# Mutational analysis of a nanobody designed against an NfeD family protein

Target, an Enterobacteriaceae NfeD family protein or one domain of it: LLAAWLWWRWLARRVREQKPTDSRLNQRGQQLVGRRLMLDAALVNGRGHMRVGASSWPVCADEDLRAGTHVEVIAVEGITLRIRAV

Starting nanobody: DVQLQESGGGSVQAGGSLTLSCTASGLTSGNYYMGWYRQAPGKERELIATISSRGNPNYKDSVQGRFIITRDNTGDNTKSTVTLQMNRLKPEDTAVYYCNTISTRTGKETWGQGTRVTVSS

The site centered on target strand residues E72 to E77 and R82 to R84, flanked by Q30 to G34. Binder Y33, L47, T50 and I102 surrounded the hydrophobic target residue I74, while binder Y37 hydrogen-bonded to target E72 and R84. Residues are numbered sequentially along each chain, without an antibody scheme.

All structures and effects were computed, and no binding was measured. Each trial was compared with the parent sequence, the best design up to that point.

## 1. Y59L+E109Y

Y59L+E109Y was a predicted loss for binding. Binder Y59 in CDR2 had only grazed target Q30 and V33, whereas E109 in CDR3 had packed against target R84 and formed a salt bridge with it. The variant could not be placed confidently. Losing the charge pair was a plausible cause, but neither mutation was isolated.

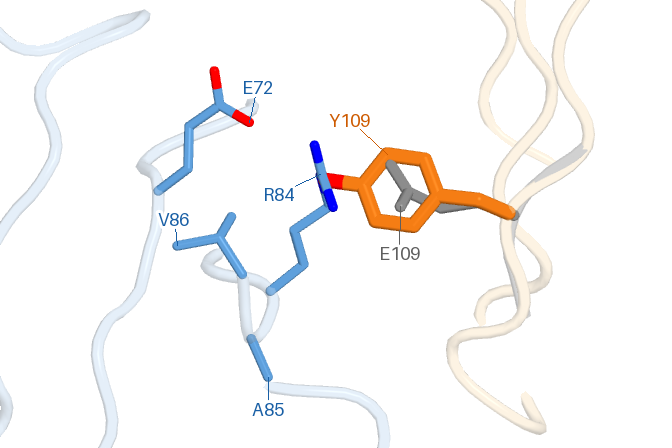
E109Y on the parent's pose near target E72 and R84, with the old side chain gray, the new one orange and target residues blue. Throughout, dashed lines are the polar contacts of just the one model drawn; the discussion ignores those that don't recur across predictions.

## 2. N58P+Y59R

The binder was modified through N58P+Y59R, and its predicted affinity fell. In CDR2, N58 had hydrogen-bonded to target Q30 and the V76 backbone while packing against V33 and A75. Proline cannot donate hydrogen bonds, although the arginine replacing the peripheral Y59 may also have contributed. No reliable pose emerged.

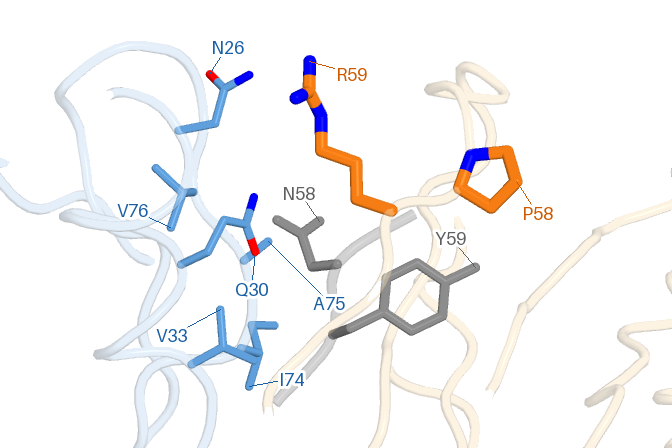
N58P+Y59R on the parent's pose, near target Q30, V33 and V76.

## 3. Y33R+N58S

When Y33R+N58S was modeled, the complex was destabilized. Y33 in CDR1 had lain against target I74, A75 and R82 and hydrogen-bonded to E77. Arginine lacks that aromatic face, and serine may be too short to reach both partners of N58. The pose was uncertain and the two effects inseparable.

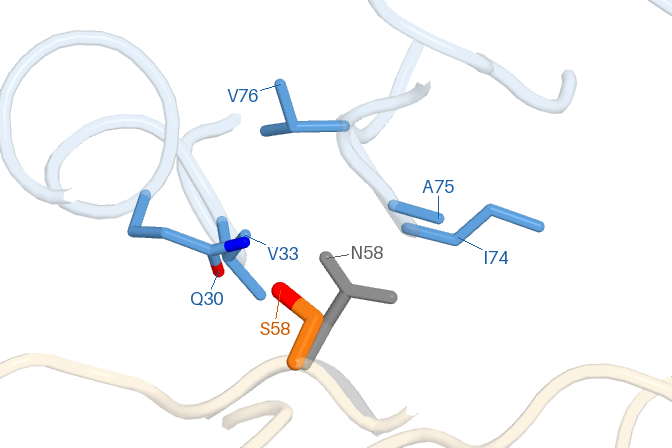
N58S on the parent's pose, near target Q30 and V76.

## 4. Y33E

For the Y33E variant, predicted affinity declined, and no dependable pose was found. Glutamate removed the ring that had covered target I74 and A75, and would probably have put a negative charge beside E77.

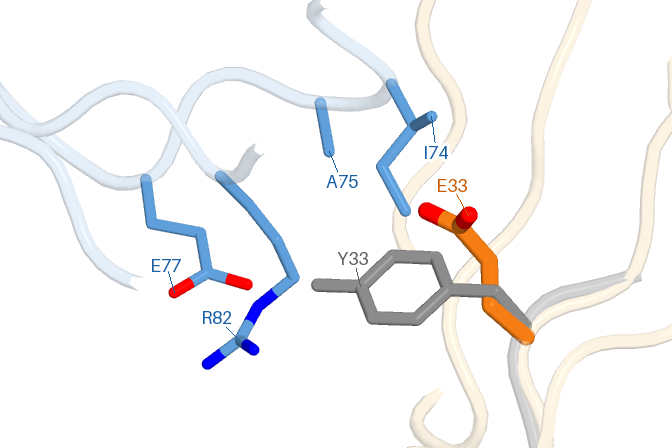
Y33E on the parent's pose, near target I74, A75, E77 and R82.

## 5. T104M

T104M was a predicted gain for binding. In CDR3, T104 had only brushed target D62, whereas methionine packed against target R82. Its longer, flexible side chain probably suited the nonpolar stem of that arginine. This variant became the parent sequence.

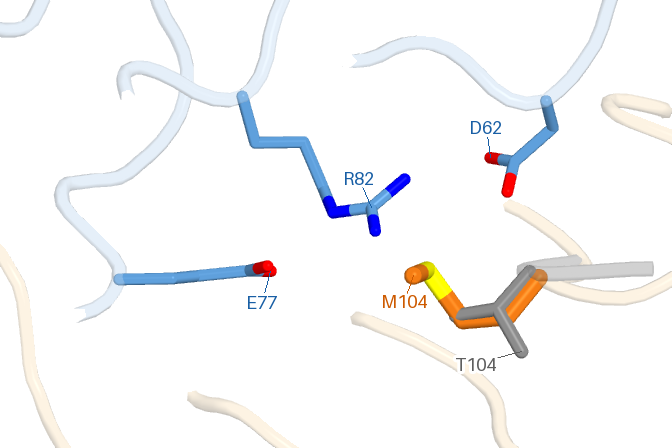
T104M near target D62, E77 and R82, with the old binder laid onto the new pose.

## 6. S103R

With S103R introduced into CDR3, predicted affinity held steady. Serine had made only marginal contact with target D62, and arginine found no consistent partner. Binder I102 gained packing against target R84 while E109 lost it, changes that may have canceled. The mutation was not kept.

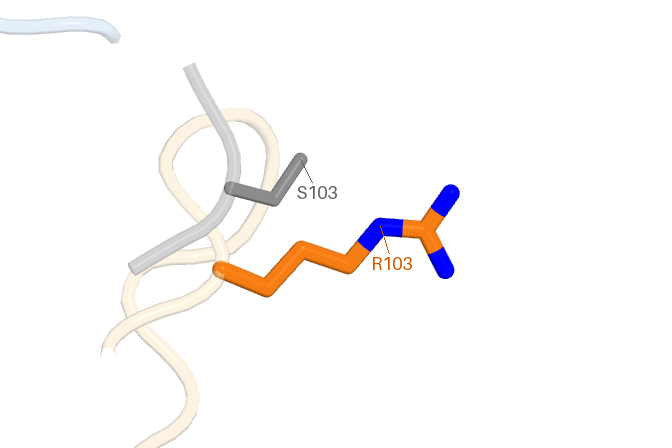
S103R, with no target residue close enough to be drawn.

## 7. Y33H

When Y33H was modeled, the complex was strongly destabilized and its arrangement became uncertain. Tyrosine had packed against target I74, A75, E77 and R82. Although aromatic, histidine is smaller and more polar, and probably could neither cover this patch nor reproduce the hydrogen bond to E77.

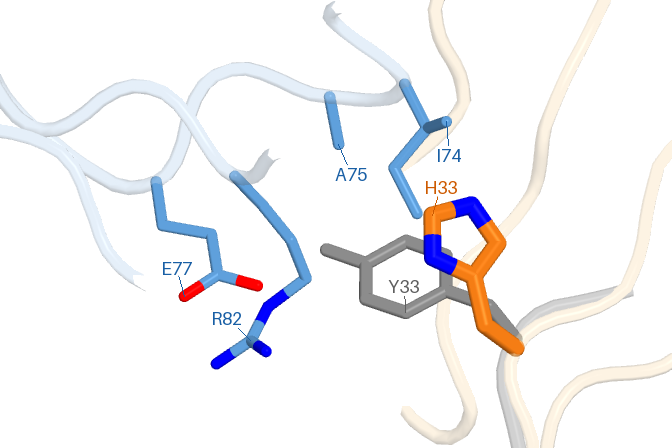
Y33H on the parent's pose, near target I74, A75, E77 and R82.

## 8. Y33V+E109Y

For the Y33V+E109Y variant, predicted affinity declined sharply, with no trustworthy pose. Valine could not supply the hydrogen bond to target E77, nor tyrosine the salt bridge to target R84. Either loss, or both, could have been responsible.

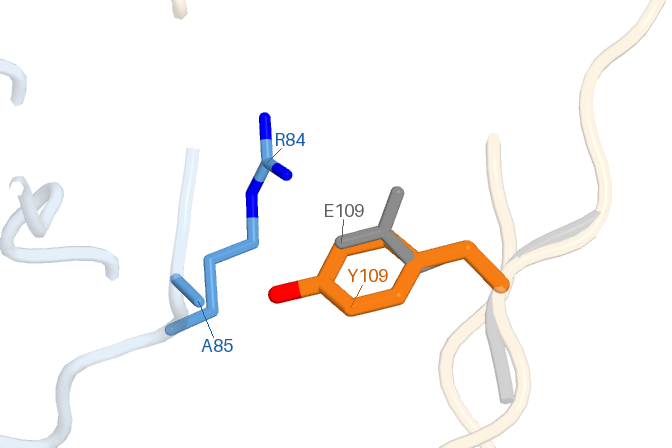
E109Y on the parent's pose, near target R84 and A85.

## 9. T50I

T50I was a large predicted loss for binding. T50 in CDR2 had both packed against target I74 and hydrogen-bonded to its backbone. Isoleucine keeps the branched shape but adds bulk and lacks the hydroxyl. The variant could not be placed reliably, suggesting that hydrophobicity alone was insufficient here.

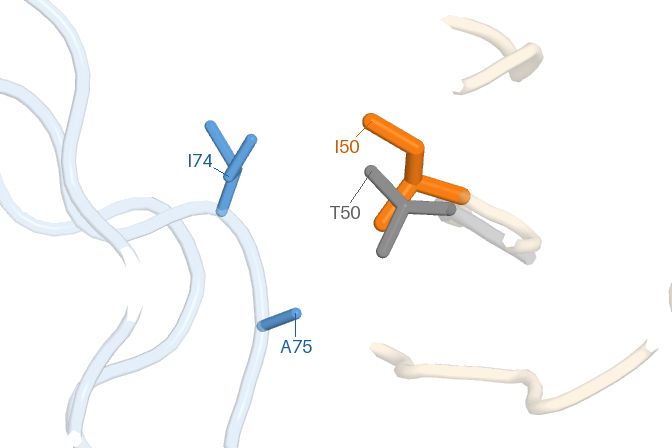
T50I near target I74 and A75.

## 10. T50P

The binder was modified through T50P, and its predicted affinity fell steeply, leaving the pose unresolved. Like isoleucine, proline has no hydroxyl to offer the target I74 backbone, a likely common cause. It may also have distorted the binder's strand.

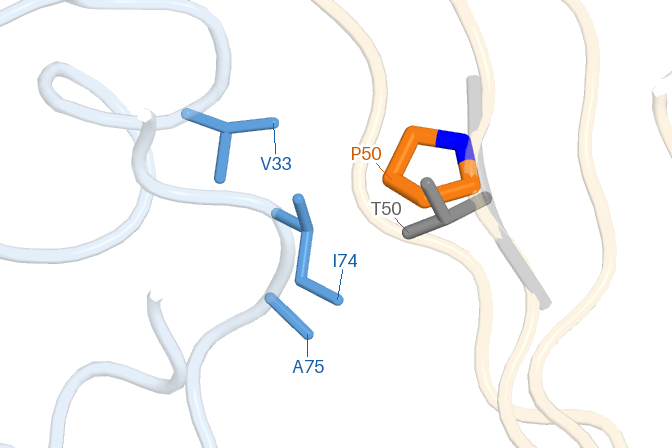
T50P on the parent's pose, near target V33, I74 and A75.

## 11. T106S+E109S

When T106S+E109S was modeled, the complex was destabilized and had no well-defined pose. T106 in CDR3 had scarcely contacted target D62, and serine preserved its hydroxyl. Removing the charge that paired with target R84 was the likelier cause, although it was not tested separately here.

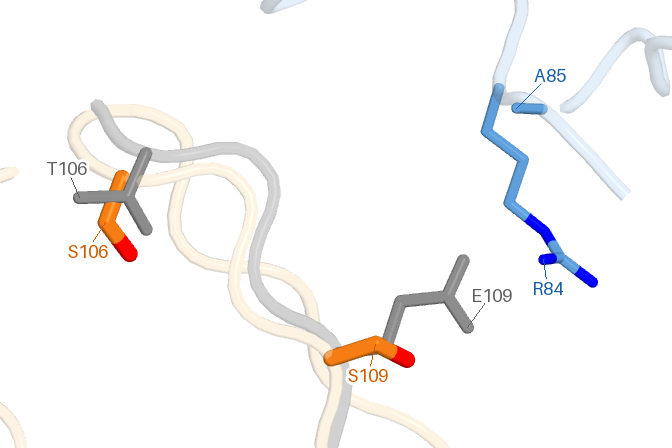
T106S+E109S on the parent's pose, near target R84 and A85.

## 12. Y33W+N58W

For the Y33W+N58W variant, predicted affinity declined greatly, and no credible pose was obtained. Tryptophan lacks the hydroxyl of Y33 and is much bulkier than N58, which had fitted between target V33 and A75. Crowding or lost hydrogen bonds at either position could have been responsible.

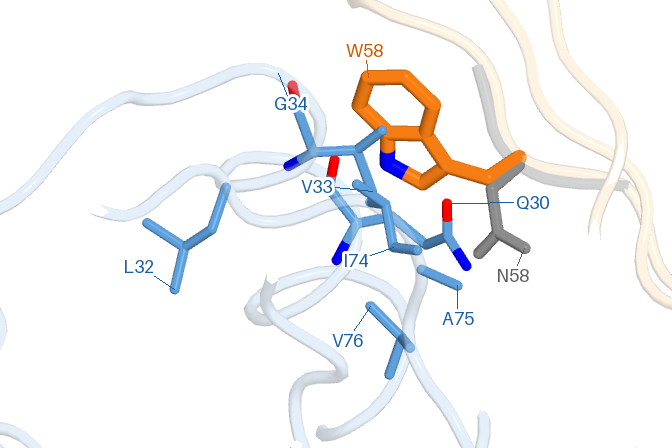
N58W on the parent's pose, near target Q30, V33, A75 and V76.

## 13. E109D

E109D was a predicted gain for binding. Aspartate kept the salt bridge to target R84 without glutamate's packing against it, and binder I102 gained packing against target I74 and R84. The shorter acid may have let CDR3 settle closer. This variant became the parent sequence.

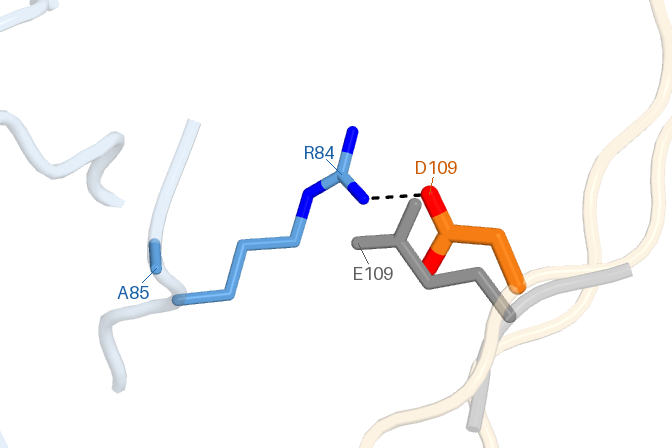
E109D near target R84 and A85.

## 14. N58G

After N58G was introduced, predicted affinity fell markedly and the pose was no longer dependable. Glycine removed the side chain that had linked target Q30 and V76 and packed against V33 and A75. This single mutation supported a role for asparagine that the earlier pairs had only suggested.

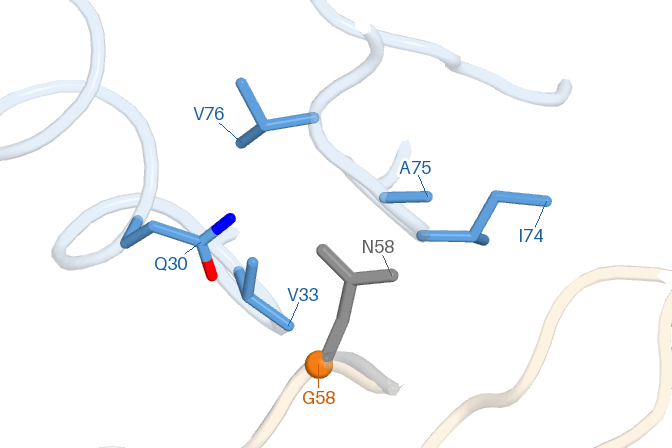
N58G on the parent's pose, near target Q30, V33, A75 and V76.

## 15. D109G

When D109G was modeled, the complex was severely destabilized and could not be positioned with confidence. Glycine abolished the salt bridge to target R84 and may have loosened the loop. Every variant lacking an acid here had fared worse, pointing to a need for the charge.

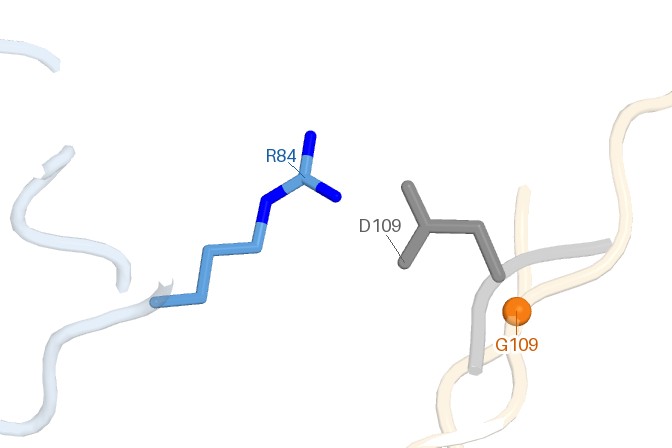
D109G on the parent's pose, near target R84.

## 16. S103R

For the S103R variant, now built on a parent carrying D109, predicted affinity improved greatly. Serine had hardly reached target D62, whereas R103 hydrogen-bonded through its own backbone to target R84. Binder T106 also gained backbone and side-chain hydrogen bonds to target E63.

These contacts suggested a repositioned CDR3 rather than direct pairing of the new charge. The parents in trials 6 and 16 differed only by E109D, so the benefit depended on that mutation. This variant became the parent sequence.

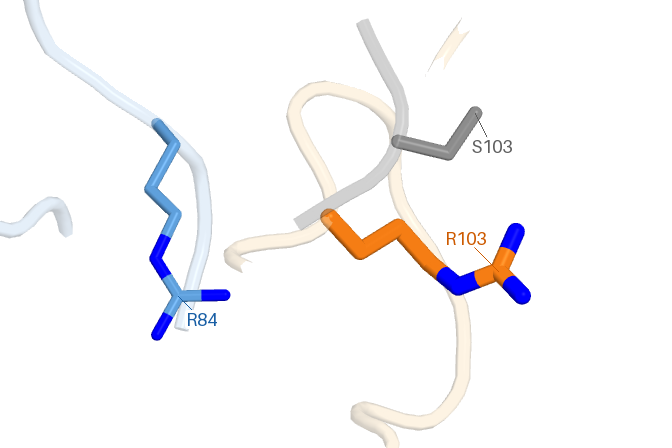
S103R near target R84, with the old binder laid onto the new pose.

## 17. S53K+T106S

S53K+T106S was a predicted gain for binding. Position 53 in CDR2 had no persistent target contact before or after, and S106 kept both kinds of hydrogen bond to target E63. Binder framework residue K60 gained a hydrogen bond to the target G34 backbone. Contacts at the mutated positions did not explain the gain, and neither mutation could be credited alone. Both were carried forward.

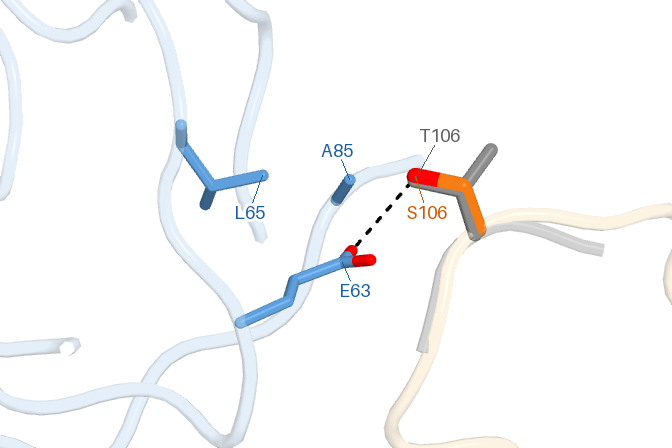
T106S near target E63, L65 and A85.

## 18. S106P

The binder was modified through S106P, and its predicted affinity fell. Proline, which has neither a hydroxyl nor a backbone NH, lost the hydrogen bonds to target E63 and barely reached it. The bonds from binder K60 to target G34 and from R103 to R84 also disappeared, suggesting a wider shift. The parent sequence was retained.

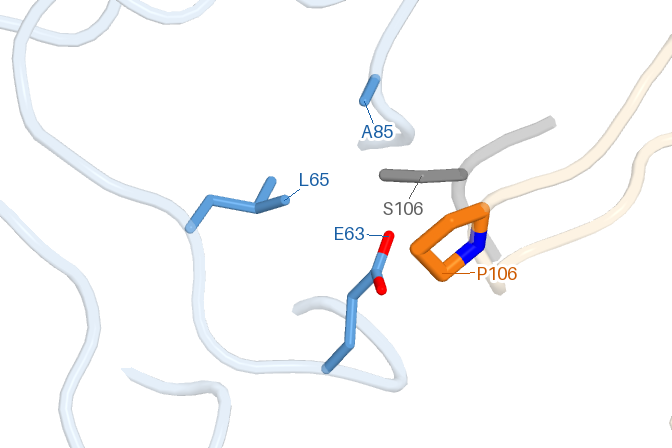
S106P near target E63, L65 and A85.

## Final design and target preferences

The best design came from trial 17 and carried S53K, S103R, T104M, T106S and E109D: DVQLQESGGGSVQAGGSLTLSCTASGLTSGNYYMGWYRQAPGKERELIATISKRGNPNYKDSVQGRFIITRDNTGDNTKSTVTLQMNRLKPEDTAVYYCNTIRMRSGKDTWGQGTRVTVSS

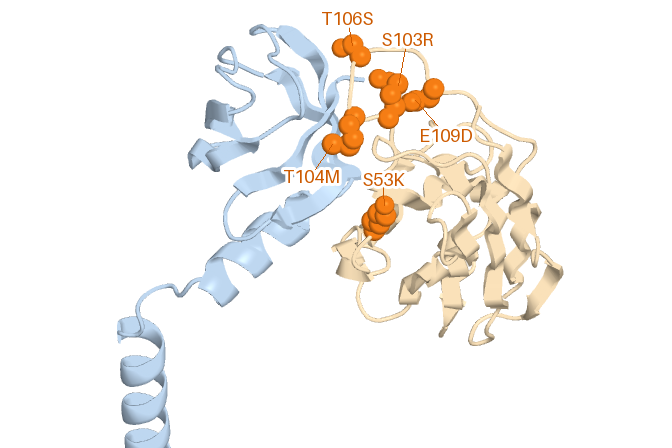
The whole final complex, with the target pale blue, the binder pale orange and side chains that differ from the start as orange spheres.

Its interface was modeled confidently, and its predicted binding was far better than that of the starting design. Binder M104 now packed against target D62, I74 and R82, and R105 hydrogen-bonded to the D62 backbone. R103 lay near the like-charged target R84, a possible liability.

The predictions favored covering target I74 and A75 with side chains that combine packing and precise hydrogen bonding: tyrosine at binder position 33 for target E77, threonine at 50 for the I74 backbone, and asparagine at 58 for Q30 and V76. Binder Y37, L47 and I102 completed this core but were not varied.

In CDR3, they favored a short acid at 109 for target R84, methionine at 104 along R82, arginine at 103 once D109 was present, and a small hydroxyl residue at 106 for E63. They argued against replacing Y33, T50 or N58 with any residue tried, removing the charge at 109, or placing proline at 106.